# Reading a Nanobody Interface on an ASCH Domain Protein

How does a small binder hold a surface that is greasy in one place and strongly acidic in another? The greasy part calls for nonpolar side chains that shed water. The acidic part calls for positive charge or hydrogen bonding, and punishes groups left unpaired. The target is an ASCH domain-containing protein from Eubacteriales, and the binder is a nanobody.

Structures and outcomes alike are computed from modelled interfaces, not measured in the laboratory, so whether any design really binds is unknown.

Target sequence: MKALSLHPYWAMKFLIGEKSVECRSWKTSYRGDILICASAKKEVGCISGMGLLIGKLVDIVPFEKKHLADSCMDELPENPSYAWIFDDFRVIYPIPIKGKLSLFEVDVPLQILPDDITDEEISDIFNPLIVV

Starting nanobody: QVQLVESGGGSAQPGGSLRLSCAVSGSILNIISAGWFRQAPGKQRELVARINSNGDYANYADSVKGRFTISRDNGWNTVYLQSNSLKPEDSAVYYCNVRRVPETTFVQRNYWGQGTQVTVSS

Structure prediction before any mutation:
């Protein structure tokens, strides 16, 4: 599976459902599933060094004002900048991933959270991973 | 706990129409999006249409653009799929989906209905 590594702050914004657009200065012709990973940087209130969820990359377009809210950004980025538009998010059991630059391959079994998982089970999985 | 119940499936002739409804019960707070997926025998489940709360705009699969319309009521109690100009290729089980963040956790979740069969004659 293709994977993308983000600063833990931005990866957390995907995980909580606020972010669906990623800003990058580069583009790809690839469309499809991408594992969204938090990089190894330690950030209080975030998860670090983990693959967290799968998103479907559906389009890449020039970044515009209309993408600010979905990217969770306050200001337009420097040029060139592209909006990577994701949908169809599926949260996984977090798995340690050593991040790499750009789009990289991971060859590990990924387990999507079951549809009948309880909120208590989710809290037991994710809360211990939060950096304090 | 969100419960989703689809209705409005059934048989149609080519060129016909069906209106699918998804009754949403339980907690409707923090909805990110609602959508319709479909699965034909021997195929993977595929997105048909999605409407999200950010800007209240919709995305459609290329195979249904211009023929299908997703909508919802103001309270997210019902999600609709108006399916016009039906083709035999549209025959599938149609599933309602809601994505939300439960009040008791910070992690987004998918919720699914049981599905409703749509059959278009060849």
């Amino acid at each position: 599976m293709k994977a993308l590594s983000l600063h833990p702050y931005w990866a957390m914004k995907f995980l909580i459902g606020e972010k669906s657009v990623e800003c990058r200065s580069w583009k790809t012709s690839y469309r499809g599933d991408i594992l969204i990973c938090a990089s190894a940087k330690k950030e209080v209130g975030c998860i670090s060094g983990m693959g967290l969820l799968i998103g479907k990359l559906v389009d890449i377009v020039p970044f515009e004002k209309k993408h600010l809210a979905d990217s969770c950004m306050d200001e337009l980025p420097e040029n060139p900048s592209y909006a990577w538009i994701f949908d169809d998010f599926r949260v996984i059991y977090p798995i340690p991933i050593k991040g790499k630059l750009s789009l990289f391959e991971v060859d590990v079994p990924l387990q999507i959270l079951p549809d009948d998982i309880t909120d208590e089970e989710i809290s037991d999985i994710f809360n211990p991973l939060i950096v304090v | 706990q969100v419960q989703l119940v689809e209705s409005g499936g059934g048989s149609a002739q080519p060129g016909g129409s069906l209106r699918l409804s998804c009754a949403v019960s339980g907690s409707i707070l923090n909805i990110i999006s609602a959508g319709w997926f479909r699965q034909a025998p021997g195929k993977q489940r595929e997105l048909v249409a999605r409407i999200n709360s950010n800007g209240d705009y919709a995305n459609y699969a290329d195979s249904v653009k211009g023929r299908f319309t997703i909508s919802r009521d103001n309270g997210w109690n019902t999600v609709y799929l108006q399916s016009n100009s039906l083709k035999p290729e549209d025959s599938a089980v149609y599933y309602c989906n809601v994505r939300r963040v439960p009040e008791t956790t910070f992690v987004q979740r998918n919720y699914w209905g049981q599905g409703t069969q749509v059959t278009v004659s060849s």

Numbering runs sequentially along each chain, so it may differ from standard antibody schemes. On the target, Leu15, Ile122 and Phe126 are greasy, while Asp70, Asp87 and Asp119 supply negative charge. The starting design is the first reference; a variant replaces it only when predicted to be better.

## The CDR3 tip and the CDR1 edge

Problem: Classify the Phe106Ile variant as affinity-enhancing, affinity-reducing, or neutral toward the target.

Solution: Affinity-reducing, and by a large predicted margin; the reference stays. In CDR3, the binder's Phe106 packs against target residues Met12, Ile16, Phe126 and Ile130. Ile106 keeps only Ile130. The smaller, non-aromatic side chain probably fills this greasy pocket less well, though that may not account for the full size of the drop.

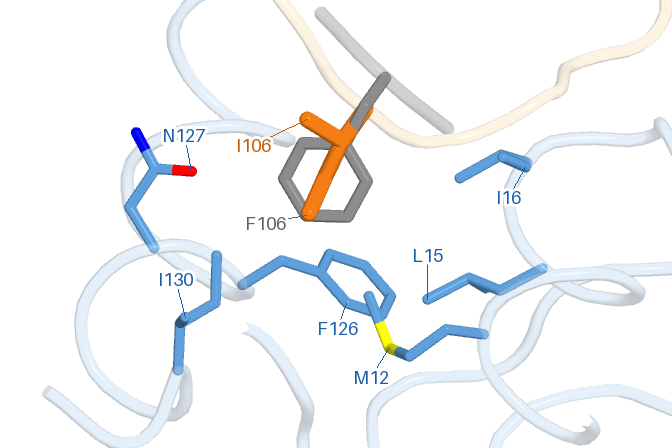
Close-up of Phe106Ile, with the old side chain in gray, the new one in orange and target residues including Met12, Ile16, Phe126 and Ile130 in blue. The close-ups each come from a single predicted structure, whose polar contacts are dashed; some don't hold up in repeat predictions, and the text doesn't count them.

Problem: Good or bad for binding: Ile32Lys + Val101Thr?

Solution: Good, the model predicts, and this variant becomes the reference. Lys32, in CDR1, still packs on the target's Gly17, as Ile32 did. In CDR3, Val101 makes only slight contact with Ile16, whereas the side chain of Thr101 hydrogen-bonds to that residue's backbone. Thr105 also gains packing on Asp119. The new polar contact plausibly helps, but the two swaps are not separated.

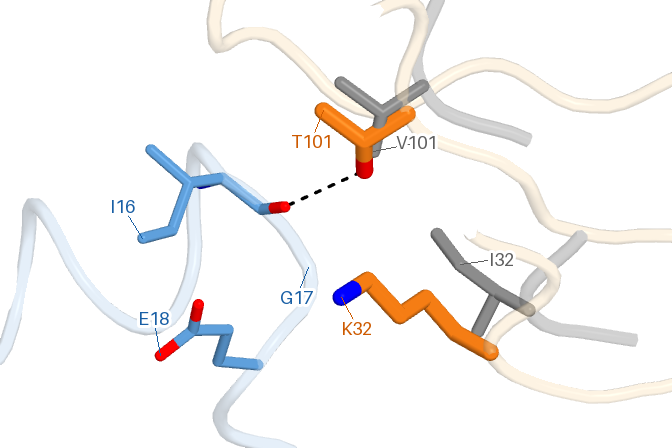
Close-up of Ile32Lys and Val101Thr beside the target's Ile16, Gly17 and Glu18.

## CDR2 beside Asp70

Problem: I would like to ask, if you don't mind, whether Asn52Gly is bad news for the binding of the binder.

Solution: No, neither good nor bad: predicted affinity hardly moves, and the reference stays. Asn52 hydrogen-bonds to the target's Asp70. Gly52 has no side chain to do so and makes no steady contact. That single bond seems to be worth little here.

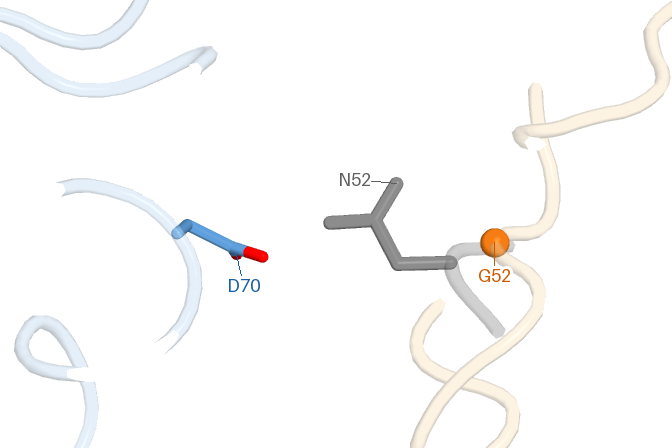
Close-up of Asn52Gly near the target's Asp70.

Problem: Classify the Tyr57Thr variant as affinity-enhancing, affinity-reducing, or neutral toward the target.

Solution: Affinity-enhancing, by prediction, and the new reference. Tyr57, also in CDR2, only grazes the target's Lys66 and Asp70. The shorter Thr57 hydrogen-bonds to Asp70, and neighbouring Asn54 gains a hydrogen bond to the same residue. Small polar groups probably suit this acidic spot better than a bulky ring.

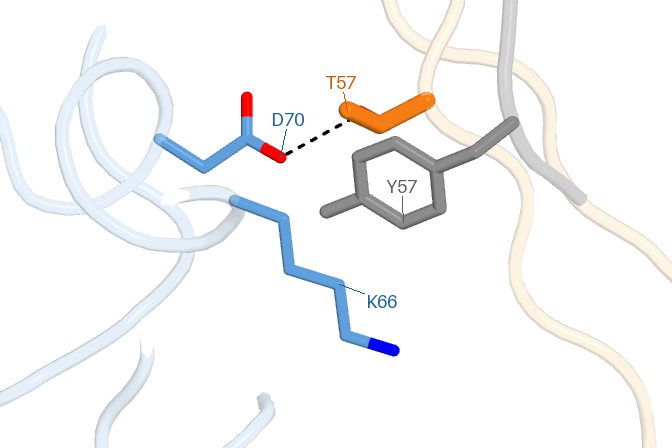
Close-up of Tyr57Thr near the target's Lys66 and Asp70.

Problem: Good or bad for binding: Asn52Trp + Asn54Asp?

Solution: Bad, with a large predicted loss, so the reference stays. Asn52 and Asn54 both hydrogen-bond to the target's Asp70. Trp52 merely brushes Ser20, Asp54 finds no steady partner, and Thr57 loses its own bond to Asp70. Placing a negative Asp54 near a negative Asp70 likely causes repulsion, but the pair of swaps cannot be untangled here.

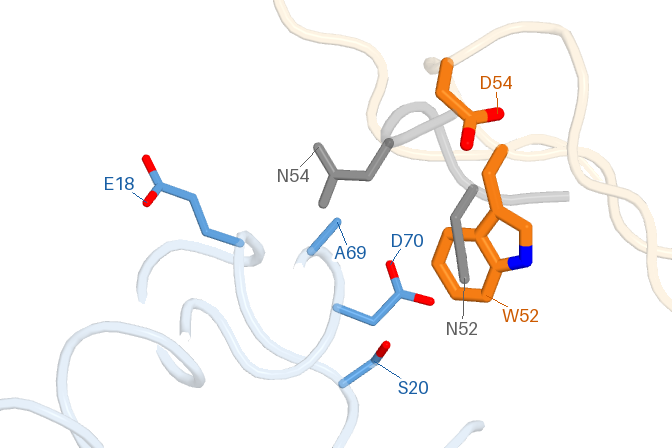
Close-up of Asn52Trp and Asn54Asp near the target's Glu18, Ser20, Ala69 and Asp70.

## CDR3 along the greasy groove

Problem: I would like to ask whether Thr57Phe + Phe106Lys + Val107Ile is bad news for the binding of the binder.

Solution: No, neither good nor bad; the prediction is level and the reference stays. Phe57 trades the hydrogen bond to Asp70 for packing on the target's Lys66 and His67. Lys106 gives up Phe106's greasy contacts and only skims Leu15 and Ile16. Ile107 keeps all of Val107's packing, on Leu15, Val91, Ile122 and Phe126, as expected of a similar nonpolar side chain. Elsewhere, Lys32 gains a salt bridge with Glu18, while Asn54 loses its bond to Asp70. Gains and losses may cancel.

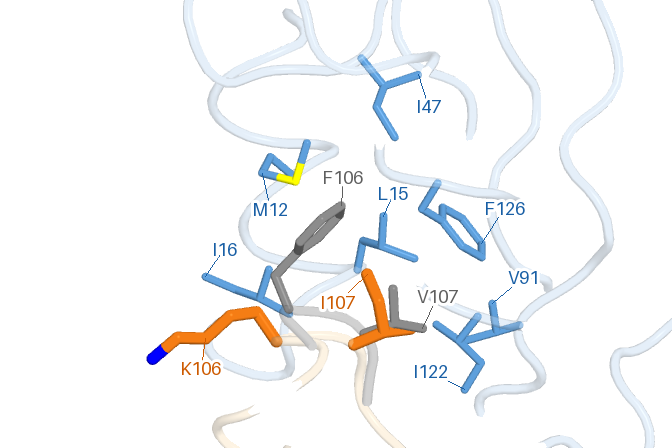
Close-up of Phe106Lys and Val107Ile among target residues including Leu15, Val91, Ile122 and Phe126.

Problem: Classify the Gln108Met variant as affinity-enhancing, affinity-reducing, or neutral toward the target.

Solution: Neutral, according to the model, and the reference stays. Gln108's side chain hydrogen-bonds to the backbone of the target's Phe14, and its own backbone pairs with Leu15. Met108 loses the first bond, keeps the second, and adds packing on Val91 to that on Gly17 and Phe89. Extra nonpolar contact may offset the lost polar one.

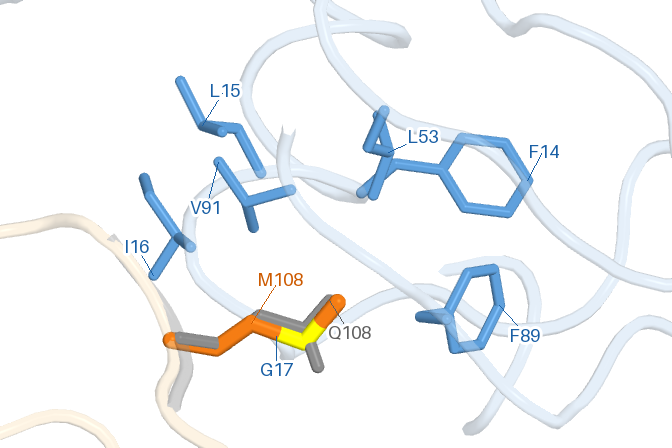
Close-up of Gln108Met near target residues including Phe14, Leu15, Phe89 and Val91.

Problem: Good or bad for binding: Gln108His + Arg109Lys + Asn110Trp?

Solution: Bad, and predicted to be much weaker; the reference stays. The model finds no trustworthy placement for this variant, so its new contacts cannot be read. At stake are Gln108's bonds to Phe14 and Leu15, Asn110's bond to the backbone of Phe89, and Arg109's set: a salt bridge with Asp119, bonds to the backbone of Asp115 and Ile117, and packing on Ile117 and Ile122. Which swap does the damage is unclear.

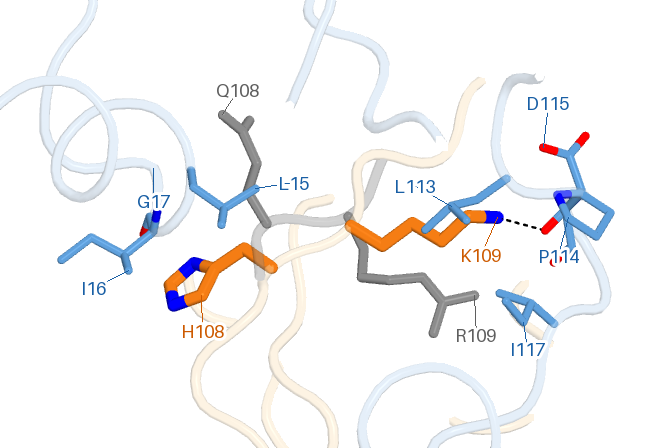
Close-up of Gln108His and Arg109Lys near target residues including Leu15, Asp115 and Ile117.

Problem: I would like to ask, if you don't mind, whether Lys32Ser + Thr101Ile + Gln108Tyr is bad news for the binding of the binder.

Solution: Yes, it's bad news: the predicted loss is large, and the reference stays. Again the modelled position is unreliable, so there are no new contacts to interpret. The reference has Lys32 packing on Gly17, Thr101 bonding to the backbone of Ile16, and Gln108 bonding to Phe14 and Leu15. Ile101 cannot replace Thr101's side-chain hydrogen bond, which may contribute.

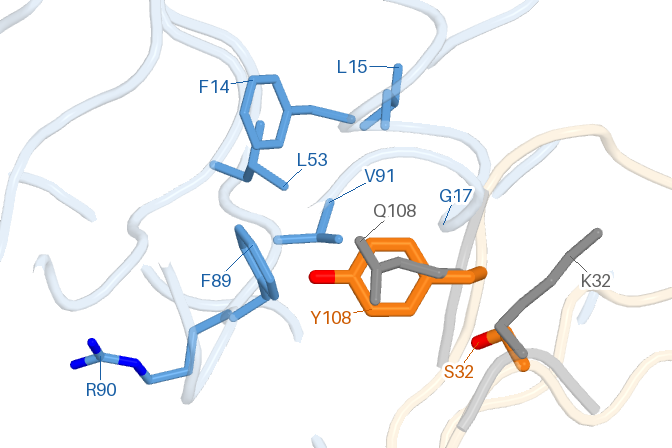
Close-up of Lys32Ser and Gln108Tyr near target residues including Phe14, Leu15, Gly17 and Phe89.

## CDR2 and CDR3 together

Problem: Classify the Gly55Ser + Arg99Ile + Phe106Gln variant as affinity-enhancing, affinity-reducing, or neutral toward the target.

Solution: Affinity-enhancing, by prediction, and it becomes the reference. In CDR2, Gly55 has no steady contact, while Ser55 hydrogen-bonds to the target's Asp70. In CDR3, Ile99 only grazes Phe89, on which Arg99 packs, and Gln106 lightly touches Leu15 and Ile16 in place of Phe106's broad packing. Lys32 gains a salt bridge with Glu18, but Asn54 loses its contacts with Ala69 and Asp70, and Thr104 its bond to Asp119. Ser55's new bond is a plausible contributor, not a proven one.

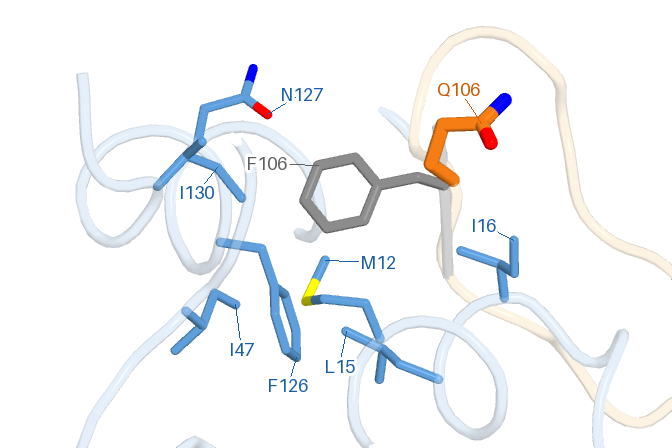
Close-up of Phe106Gln near target residues including Met12, Leu15, Phe126 and Ile130.

Problem: Good or bad for binding: Asn52Trp + Thr57Leu + Gln106Phe?

Solution: Neither good nor bad, the model suggests; the reference stays. Trp52 loses Asn52's hydrogen bond to Asp70 but packs on Ser20, Asp70 and Phe89. Leu57 swaps its bond to Asp70 for packing on Lys66. Phe106 regains Met12, Leu15, Phe126 and Ile130. The added nonpolar contact may simply balance the lost hydrogen bonds.

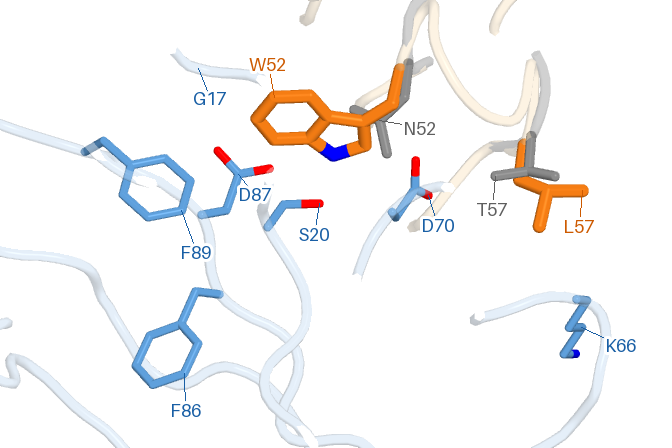
Close-up of Asn52Trp and Thr57Leu near target residues including Ser20, Lys66, Asp70 and Phe89.

Problem: Is Thr104Tyr + Val107Ser + Arg109Lys bad news for the binding of the binder?

Solution: Yes, it's bad news, with a large predicted loss; the reference stays. No dependable placement emerges, so the new contacts are unknown. Thr104 touches Asp119 and Ser123 only lightly, but Val107 packs on four greasy target residues and Arg109 pairs with Asp119. Small, polar Ser107 is probably a poor match for that greasy surface, though the blame may be shared.

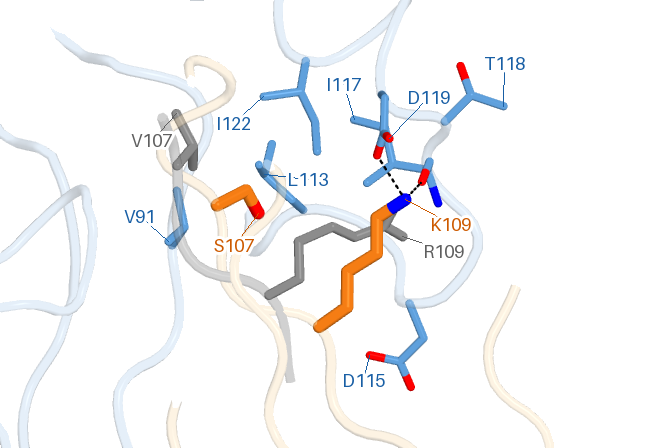
Close-up of Val107Ser and Arg109Lys near target residues including Val91, Asp115, Asp119 and Ile122.

Problem: Classify the Asn52Arg + Gln106Phe + Gln108Met variant as affinity-enhancing, affinity-reducing, or neutral toward the target.

Solution: Neutral, by prediction, so the reference stays. Arg52 forms a salt bridge with the target's Asp87 and hydrogen-bonds to Ser20 and the backbone of Phe86. Phe106 restores greasy packing, while Met108 loses the bond to the backbone of Phe14 and keeps the backbone pairing with Leu15. The contacts look richer overall, and they do not explain why no gain is predicted.

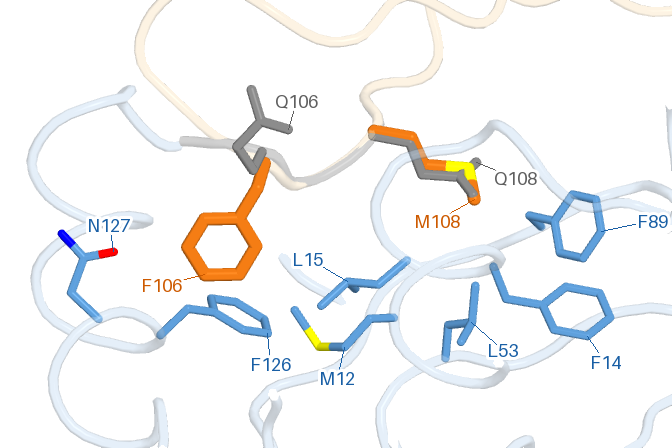
Close-up of Gln106Phe and Gln108Met near target residues including Met12, Phe14, Leu15 and Phe126.

## Arg109 and its CDR3 neighbours

Problem: Good or bad for binding: Thr105Pro + Gln106Arg + Arg109Tyr?

Solution: Bad, and the predicted drop is large; the reference stays. Pro105 still packs on Ile122, and Arg106 gains a salt bridge with Glu18. Tyr109 packs on Leu113, Asp115, Ile117 and Ile122 and bonds to the backbone of Pro114 and Asp115, but loses Arg109's salt bridge with Asp119. Lys32 also loses Glu18, and Asn52 its bond to Asp70. Uncharged Tyr109 cannot replace Arg109's positive charge, a likely part of the cost.

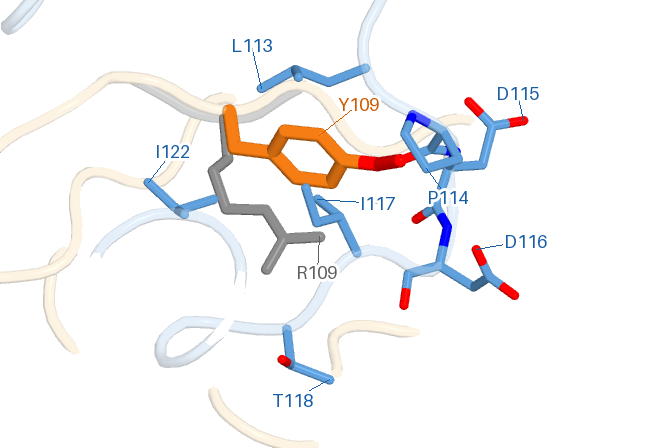
Close-up of Arg109Tyr near target residues including Leu113, Asp115, Ile117 and Ile122.

Problem: I would like to ask whether Asn52Trp + Gln106Phe is bad news for the binding of the binder.

Solution: No, neither good nor bad: the prediction is about level, and the reference stays. Trp52 packs on Ser20, Asp70 and Phe89 but gives up the hydrogen bond to Asp70. Phe106 packs on Met12, Leu15, Ile16, Phe126 and Ile130, where Gln106 barely reaches. Here too, greasy gains may be offset by the polar loss.

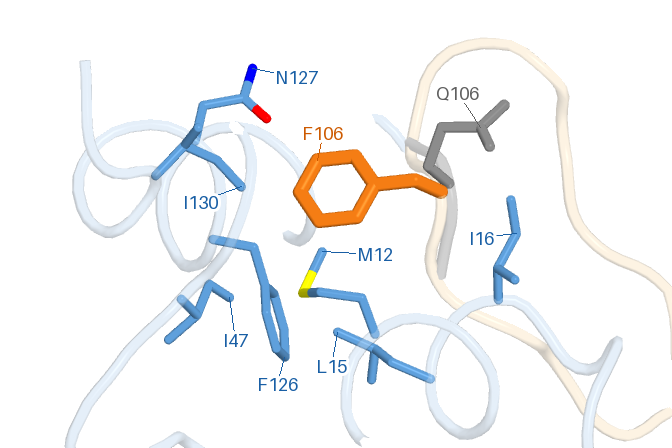
Close-up of Gln106Phe near target residues including Met12, Leu15, Phe126 and Ile130.

Problem: Classify the Thr104Asn + Arg109Gly variant as affinity-enhancing, affinity-reducing, or neutral toward the target.

Solution: Affinity-reducing, with a large predicted loss; the reference stays. Asn104 gains a hydrogen bond from its backbone to the target's Ser123. Gly109 has no side chain, so Arg109's salt bridge with Asp119, its backbone-directed bonds and its packing all vanish. That loss probably outweighs the small gain, although the swaps are made together.

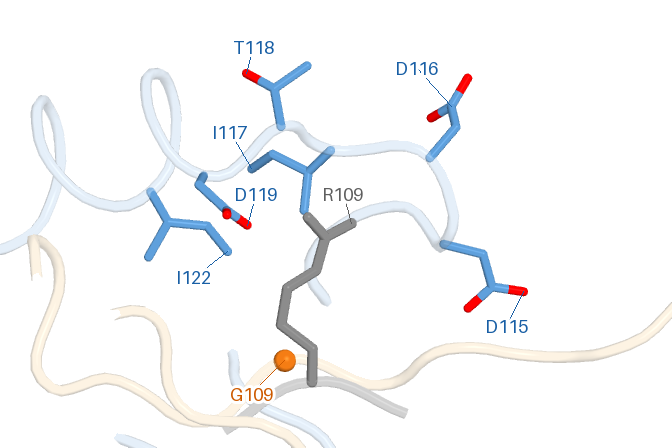
Close-up of Arg109Gly near target residues including Asp115, Ile117, Asp119 and Ile122.

## CDR2 again, and Thr101

Problem: Good or bad for binding: Ser55Met?

Solution: Bad, by prediction, though not drastically; the reference stays. Ser55 hydrogen-bonds to Asp70, and Met55 makes no steady contact. Arg50 also loses its salt bridge with Asp87, while Arg45 and Arg100 gain ones with Asp88 and Asp119. Nonpolar Met55 is likely a poor partner for a charged Asp70, and this swap stands alone.

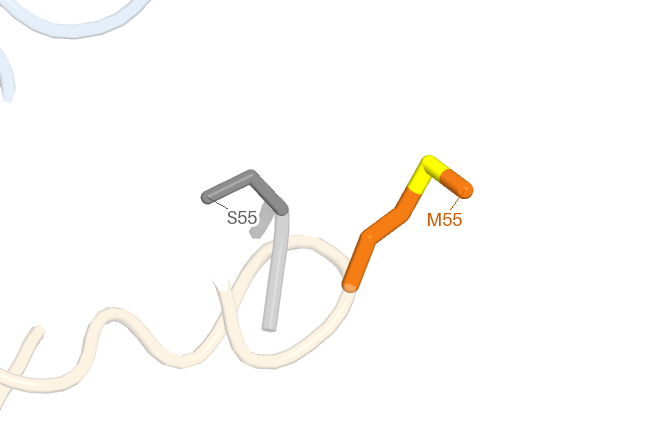
Close-up of Ser55Met, with the old binder laid onto the new pose and no target residue close enough to be drawn.

Problem: Is Asn52Ser + Ser55Gly + Thr101Val bad news for the binding of the binder?

Solution: Yes, it's bad news, and the predicted loss is large; the reference stays. Ser52 and Gly55 both lack steady contacts, so two hydrogen bonds to Asp70 disappear. Val101 still packs on Ile16 but loses the bond to its backbone. Losing several polar contacts at once is a reasonable explanation, with no single swap to blame.

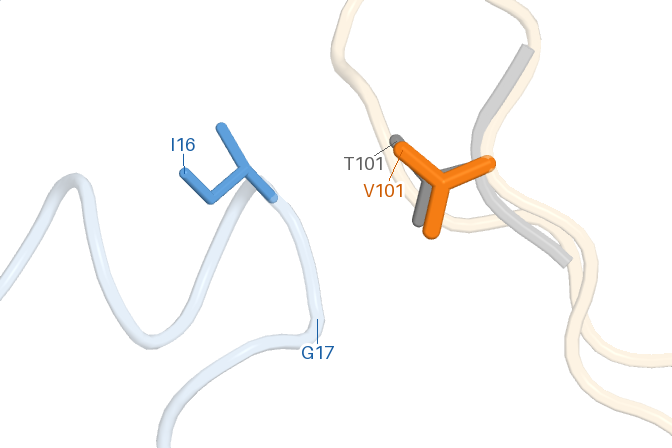
Close-up of Thr101Val near the target's Ile16 and Gly17.

## The best design

The best design overall is the Gly55Ser + Arg99Ile + Phe106Gln variant, which also carries Ile32Lys, Val101Thr and Tyr57Thr. It is predicted to bind far better than the start.

Final nanobody: QVQLVESGGGSAQPGGSLRLSCAVSGSILNIKSAGWFRQAPGKQRELVARINSNSDTANYADSVKGRFTISRDNGWNTVYLQSNSLKPEDSAVYYCNVIRTPETTQVQRNYWGQGTQVTVSS

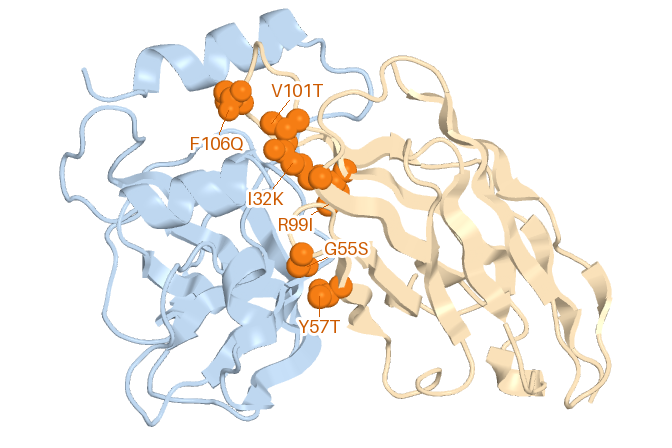
The whole final complex, with the target in pale blue, the binder in pale orange and the side chains that differ from the start as orange spheres.

## What this target wants from a binder

The predictions favor small hydrogen-bonding side chains in CDR2 facing the target's Asp70. Thr57 and Ser55 fit this best: Tyr57Thr helps alone and Ser55Met hurts alone. Position 57 still tolerates Phe or Leu within mixed variants. Position 52 is forgiving, accepting Gly alone and Trp or Arg in company. Asp54 is best avoided near Asp70, though it is tried only alongside Trp52.

In CDR3, the predictions favor keeping Arg109, which pairs with Asp119. Lys, Tyr and Gly there all appear in much weaker variants, but never alone. Position 107 wants a nonpolar side chain: Ile is tolerated, while Ser appears only in a poor combination. Position 108 accepts Gln or Met; His and Tyr occur only in failing mixtures. Thr101, bonding to the backbone of Ile16, looks preferable to Val or Ile, again without isolated proof.

Position 106 resists a simple rule. Ile is poor alone, yet Phe, Gln and Lys are all workable in their settings, so greasy packing cannot be the whole story. At the CDR1 edge, Lys32 suits nearby Glu18 by charge, though its own share of the gain remains unknown.